Researcher: The target is nucleoside-diphosphate kinase from Pseudomonas: MSRNRTFILVKPDAVHRGLVGNIVSRFESCGFKFVAMKMIQMTDDIFYGLYPSIKGKVFHDQFYALMNSGPSVALVLEGHQAVKSAFDISGPSRSPELDTTNSIRKSFALWTGADVIHRADSVEDANAQIELVFTPQELFSYYKLGEEFTSQEAWDAYGSRWS

The starting minibinder is: GNEFEDLFKRLMNNKEFRDLMDEIEALADEYWEDEEKGEEDDPELDKKLRKQMDKLKKFIRSFAKSRGYNNDKLAELVFLFFLDEVYRS

The two are predicted to dock like this:
């Protein structure tokens, strides 16, 4: 439970603005292990899987147009409490300019309503969203330098491997 | 690019644009409060929201054109980006 995976989507407004590298770098500099990354064009299956509550809402057409206005970049990040950490780094959806943290949304939102990323709200949502967007073959297992020092269990496993 | 940020900044400094956005945000807050309470659809609120969003779209297009942004796609994207706040995921 201490290490988990989360789902991040860099939304088309950030892609149009050329912010992909800046956003990816923010997560990398915070020590997340990248498990998957790909550019996607939104599909109806993914859109309604990410946002099932949008059906029938007055804003449906505008949000659908936004998410289909260009490609997105999907990420799977792994780390100690990755869902909570990525949520905190992302910042609030509402009024990001009033956020007292140095969040992604505060740094790159042009206006109070301009979200730049989608992030999972819970481990359950993260797992569902990863499965929605990525195949198992697109998720990578590898050693990232230093990852074994983020939990006691990883430390114990690393030491016994060499004894 | 630069055209996006330049147009955004000019719109943010325009009183009529800000007044339109404030009205849409207030209507959207009412809409989402009704939805959170599980209340039935309010056709008059729906109609008013759609009318004001269309008014905003036309305002942005006209505003951009009058200042030399002869790209309707740019104006449309700017409209969609400003409305991102009113959707709650």
């Amino acid at each position: 439970m201490s290490r988990n995976r989360t789902f991040i989507l860099v939304k088309p407004d950030a892609v149009h603005r050329g912010l992909v590298g800046n956003i990816v770098s923010r997560f990398e500099s915070c020590g997340f292990k990248f498990v998957a990354m790909k550019m996607i064009q939104m599909t109806d299956d993914i859109f309604y899987g990410l946002y099932p509550s949008i059906k029938g809402k007055v804003f449906h057409d505008q949000f659908y147009a936004l998410m289909n206005s260009g490609p997105s970049v999907a990420l799977v990040l792994e780390g100690h409490q990755a869902v909570k950490s990525a949520f905190d780094i992302s910042g609030p959806s509402r009024s990001p300019e009033l956020d007292t943290t140095n969040s992604i949304r505060k740094s790159f939102a042009l206006w109070t309503g301009a979200d730049v990323i989608h992030r999972a709200d819970s481990v359950e949502d993260a797992n569902a969203q990863i499965e929605l967007v990525f195949t198992p073959q697109e998720l990578f297992s590898y050693y990232k330098l230093g990852e074994e020092f983020t939990s006691q269990e990883a430390w114990d496993a690393y030491g016994s491997r060499w004894s | 690019g630069n055209e996006f940020e330049d147009l955004f900044k000019r719109l943010m400094n325009n009183k009529e644009f800000r007044d339109l956005m404030d009205e849409i945000e207030a209507l959207a807050d009412e809409y989402w409060e009704d939805e959170e309470k599980g209340e039935e659809d309010d056709p008059e609120l729906d109609k008013k929201l759609r009318k004001q969003m269309d008014k905003l779209k036309k305002f942005i297009r006209s505003f951009a054109k009058s200042r030399g942004y002869n790209n309707d796609k740019l104006a449309e994207l700017v409209f969609l980006f400003f409305l991102d706040e009113v959707y709650r995921s």

All structures and outcomes here are computed predictions, not measurements, and real binding may differ.

The first step mutates the binder with E25Q and A28Y. Which way does binding move?

Modeller: Sharply downward, in the prediction. A28 sits against target F59, whereas tyrosine finds no stable contact, and binder W32 and L49 lose F59 too. Position 25 trades target W111 for a graze of T112. The ring may be too large for the space at 28, though either mutation could contribute. The start remains the parent sequence.

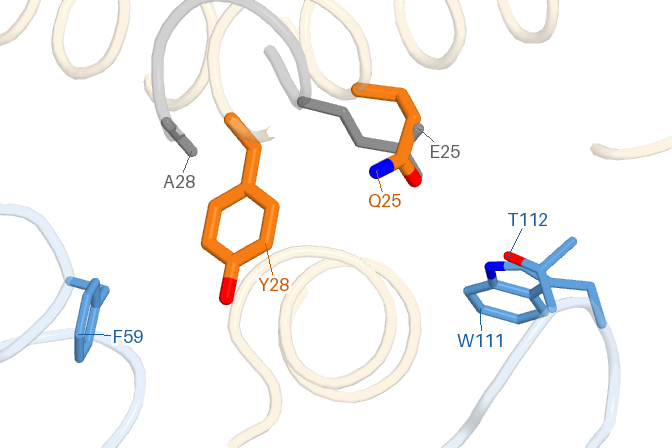
E25Q and A28Y, with old side chains gray, new ones orange, and target F59, W111 and T112 blue. Only one of the repeated predictions is pictured each time, with dashes for its possible hydrogen bonds; only those that persist from model to model count as bonds in the text.

Researcher: Does the L83I, E85F variant lose affinity?

Modeller: No, predicted affinity is preserved. Isoleucine keeps leucine's contact with target Q62. Phenylalanine still touches target T112 but gives up the hydrogen bonds to T112 and G113. A new salt bridge from binder E25 to target R94 may compensate. Neither mutation is kept.

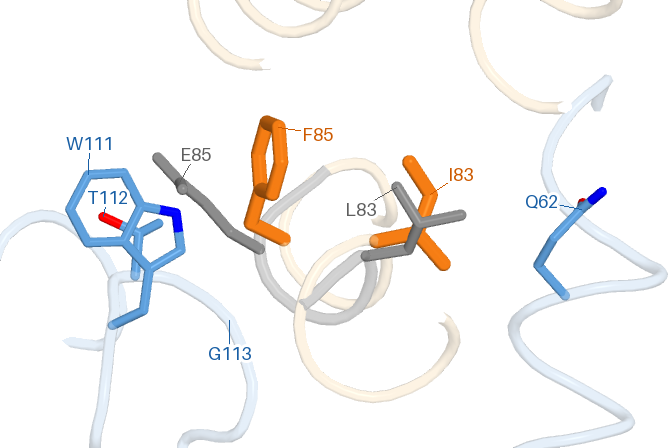
L83I and E85F beside target Q62, W111, T112 and G113.

Researcher: True or false: the F8M, M12E, D84E variant binds about as well as the parent sequence?

Modeller: False; it is predicted to bind better. In helix 1, positions 8 and 12 still meet target L110 and W111, respectively. In helix 4, E84 retains the salt bridge to target K11 and adds packing against D115, despite their like charges. Glutamate's extra reach may help, but its effect is not isolated. All three mutations enter the parent sequence.

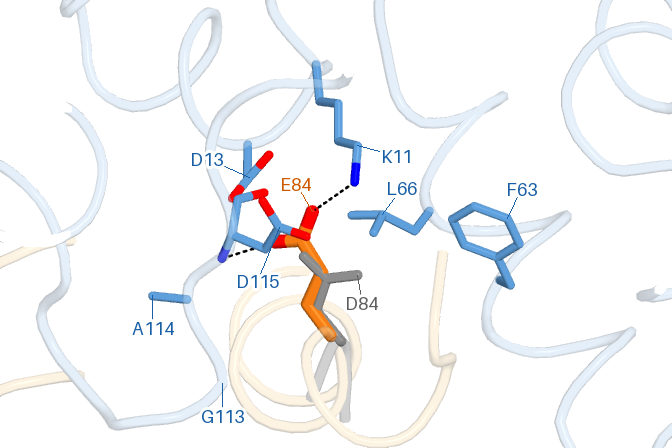
D84E among target K11, D13, L66 and D115.

Researcher: Is F17L with F79Y an upgrade?

Modeller: More of a sidegrade, as modelled. Position 17 has no lasting target contact either way, and both rings at 79 rest against target Q62, so the added hydroxyl seems to matter little. The parent sequence stays.

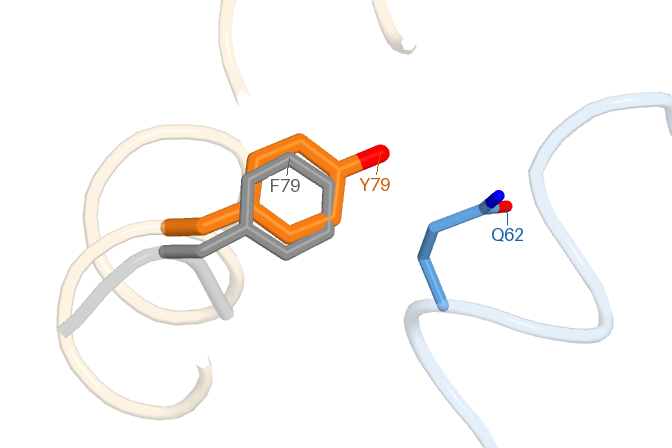
F79Y beside target Q62.

Researcher: Any binding penalty from E5G and Y31A?

Modeller: Yes, a large predicted penalty. Y31 in helix 2 lies against target K57, V58 and F59 and hydrogen-bonds to the V58 backbone. Alanine does none of this, the binder shifts, and its W32 and E35 lose K57. E5 only brushes target R17 and L110 before glycine removes that touch, so the missing tyrosine is the likelier cause. Both are dropped.

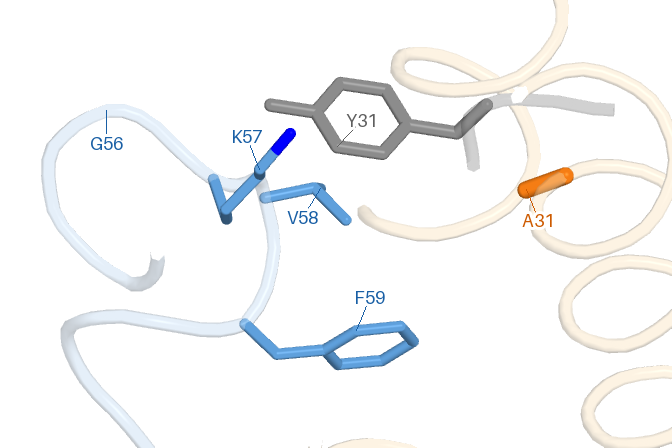
Y31A beside target G56, K57, V58 and F59.

Researcher: In which direction do E25D and F79V take binding?

Modeller: Downward; predicted binding deteriorates. D25 gains a salt bridge to target R94, but the short valine no longer reaches target Q62. Binder M53 also loses Q62, and A28 loses target F59. The lost packing plausibly outweighs the new charge pair. The parent sequence is unchanged.

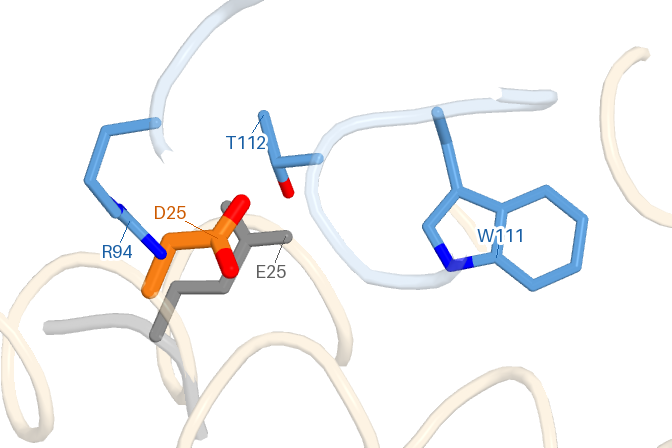
E25D near target R94, W111 and T112.

Researcher: Is affinity lost with E85N and Y87K?

Modeller: Yes, the prediction shows a loss. N85 still hydrogen-bonds to the target's T112–G113 loop. Y87 touches target F59, Q62, F63 and L66, while lysine keeps only the two phenylalanines and brings a positive charge near target K11. That repulsion may be the cost. Neither is carried forward.

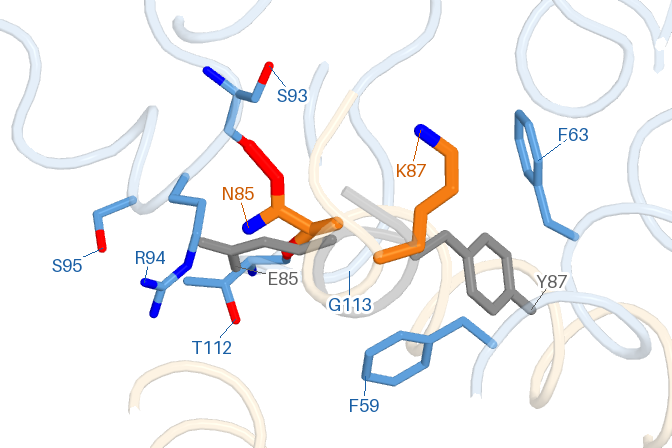
E85N and Y87K with target F59, F63, R94, T112 and G113.

Researcher: Suppose I claim that F4M, A28L and L77E leave binding about equal. True or false?

Modeller: False; expected binding is far worse. In the parent sequence, F4, A28 and L77 contact target R17, F59 and H16, respectively. The variant cannot be placed reliably on the target, so there are no new contacts to interpret. Crowding at 28 would fit the A28Y result, but remains a guess. All three are discarded.

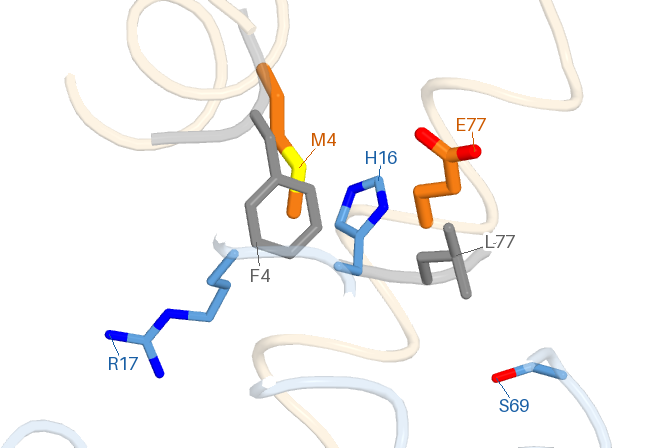
F4M and L77E with target H16, R17 and S69.

Researcher: Do M21R and V86A amount to an upgrade?

Modeller: No, a predicted sidegrade. Neither residue at 21 holds a target contact in this background, and alanine at 86 still meets target F59, suggesting that valine's extra bulk is dispensable. The parent sequence stands.

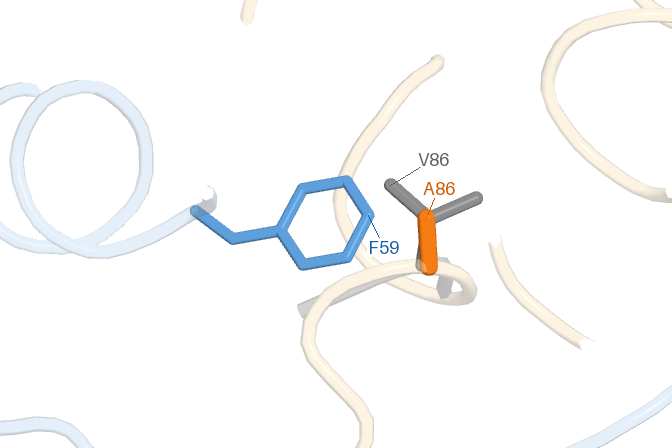
V86A beside target F59.

Researcher: Is there a penalty for Y31M, L49Y and R50I?

Modeller: Yes, a heavy one is predicted. In helix 3, Y49 keeps target V58 and F59, and I50 keeps V58. M31 touches both too, but loses the V58 hydrogen bond and target K57. Binder W32 and E35 also release K57, although D41 gains a salt bridge to it. With Y31A, this suggests that 31 needs more than a hydrophobic side chain. None is retained.

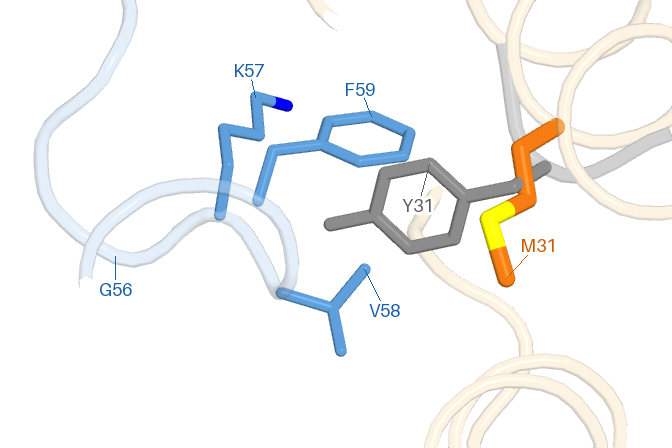
Y31M beside target G56, K57, V58 and F59.

Researcher: Which way does binding go with F81M and R88Q?

Modeller: Upward; computed binding improves. The flexible M81 keeps target D13 and exchanges H16 and L66 for W111, adding a hydrogen bond there through its backbone. Q88 removes a positive charge near target R94 and settles against target Y51 and F63. Either the repacking or the relief of repulsion could explain the gain. Both join the parent sequence.

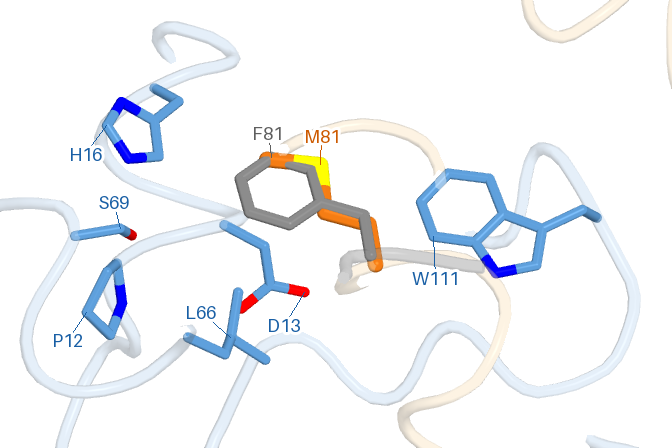
F81M among target D13, H16, L66 and W111.

Researcher: Do F4I and E85Q cost affinity?

Modeller: No, modelled affinity holds. F4 rests on target R17, which isoleucine only skims. Q85 gives up the salt bridge to target R94 and the hydrogen bonds to G113, but bonds to T112, so a neutral amide appears sufficient here. Neither is adopted.

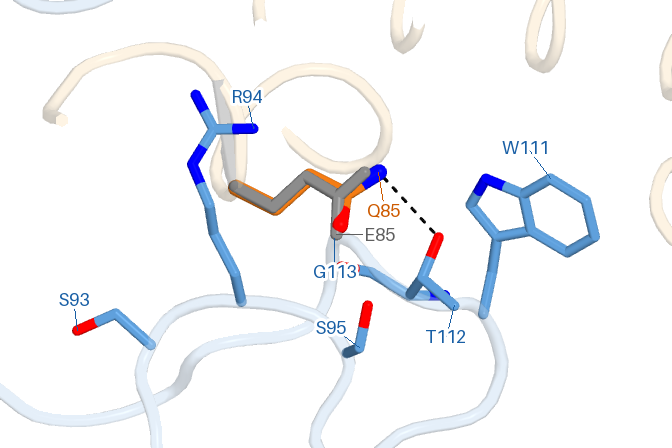
E85Q with target R94, T112 and G113.

Researcher: The E85Q, S89N variant and the parent sequence bind about equally: true or false?

Modeller: True, according to the prediction. Q85 stays against target T112 and G113, with a backbone hydrogen bond to R94 in place of the salt bridge. Neither residue at the binder's terminal position 89 engages the target consistently. The parent sequence remains.

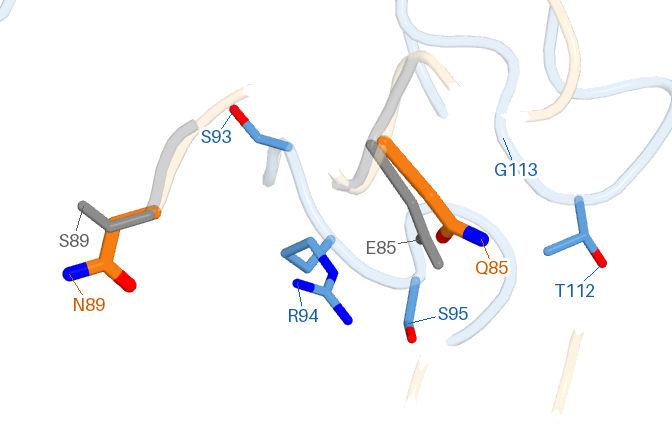
E85Q and S89N near target R94, T112 and G113.

Researcher: Is it an upgrade to combine D29K with E85Q and S89N?

Modeller: No, it is predicted to be a sidegrade. K29 loses aspartate's salt bridge to target R94, Q85 keeps target G113, and N89 just grazes R94. The bridges from both 29 and 85 are gone, which suggests that pairing with R94 adds little. These mutations are set aside.

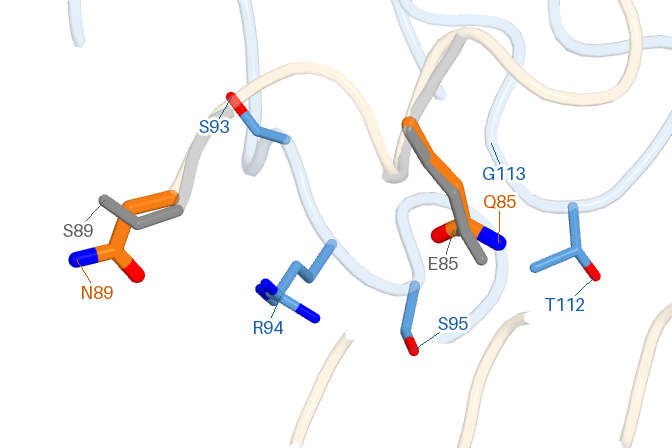
E85Q and S89N with target S93, R94, S95 and G113.

Researcher: Any penalty from L80K with M81V?

Modeller: Yes, a large one in the prediction. L80 lies against target Q62, A65 and L66; lysine loses Q62 and puts a charge beside the two nonpolar residues. The shorter V81 keeps target D13 but loses the packing and hydrogen bond with W111. Either change could hurt, and neither is kept.

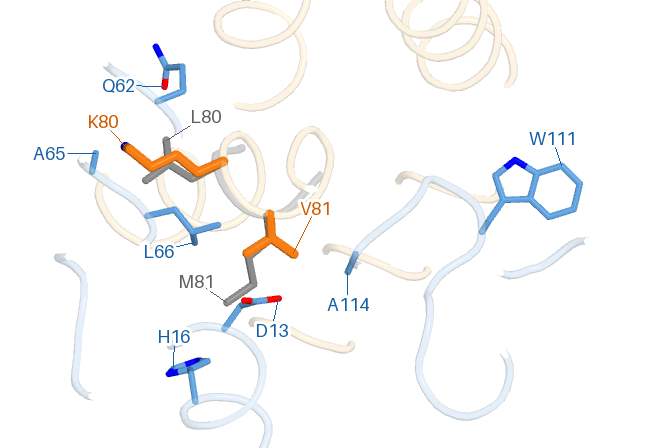
L80K and M81V among target D13, Q62, A65, L66 and W111.

Researcher: Does binding move up or down with L49I, E85Q and Y87A?

Modeller: No clear change is predicted. I49 retains target V58 and F59, and Q85 hydrogen-bonds to the backbone of target S93 and T112. A87 keeps only target F59 and F63, just as lysine does. That points to charge as the trouble with Y87K, although new hydrogen bonds from binder E12 and M81 may mask a cost here. The parent sequence stays.

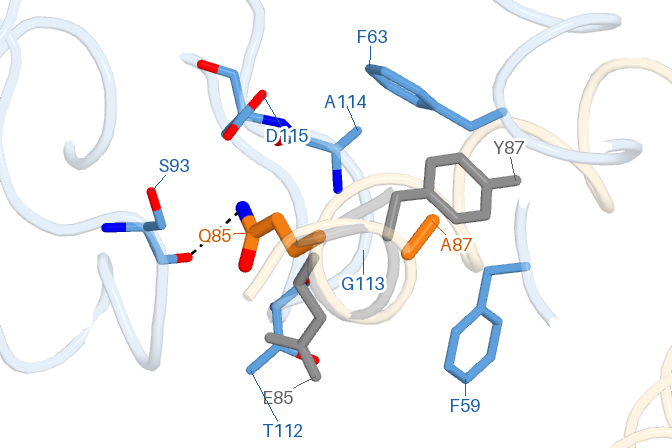
E85Q and Y87A with target F59, F63, S93 and T112.

Researcher: Does the E25Y, L80M, E85M variant lose affinity?

Modeller: Yes, predicted affinity falls. Y25 makes firmer contact with target T112. M85 keeps its packing and the backbone-to-backbone bond with target G113, but loses glutamate's polar contacts. M80, like lysine, loses target Q62. Since 85 tolerates other replacements, position 80 is a reasonable suspect, though 25 is not excluded. None is carried forward.

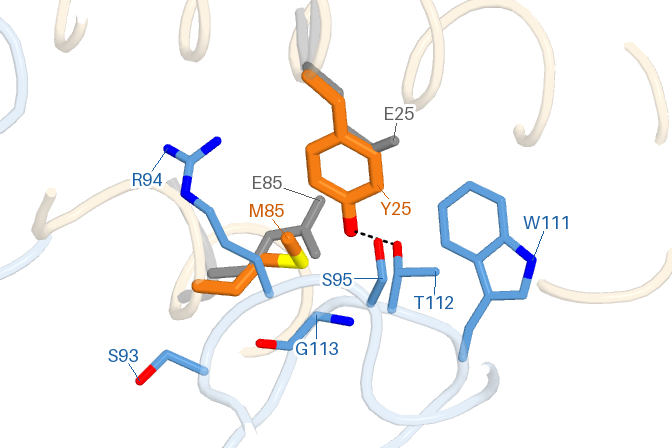
E25Y and E85M near target R94, W111, T112 and G113.

Researcher: Which design is best overall?

Modeller: The one carrying F8M, M12E, F81M, D84E and R88Q, which has a confidently modelled interface and is predicted to bind far better than the start: GNEFEDLMKRLENNKEFRDLMDEIEALADEYWEDEEKGEEDDPELDKKLRKQMDKLKKFIRSFAKSRGYNNDKLAELVFLMFLEEVYQS

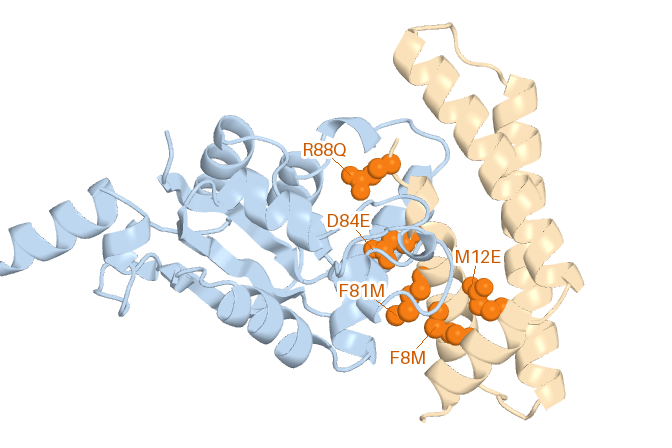
The final complex, with the target pale blue, the binder pale orange and side chains that differ from the start as orange spheres.

Researcher: What does this target want from a binder?

Modeller: The predictions favor a close fit around target K57, V58 and F59. That means tyrosine at binder position 31, offering a ring and a hydrogen bond, and a small alanine at 28, supported by W32, L49 and M53.

Along helix 4, they favor an aromatic residue at 79 against target Q62, and leucine at 80 against Q62, A65 and L66. The improved designs add glutamate at 84, paired with target K11, then methionine at 81 against W111 and neutral glutamine at 88 against Y51 and F63. Position 85 accepts glutamine as readily as glutamate, 86 and 87 can accept alanine, and salt bridges to target R94 appear optional.

The predictions argue against bulk at 28, replacing Y31 or L80, valine at 79 or 81, and a positive charge at 87 near target K11. Every variant mutated at 25 also fares worse, without a clear reason at that site. Because the mutations come in groups, each of these preferences is an inference.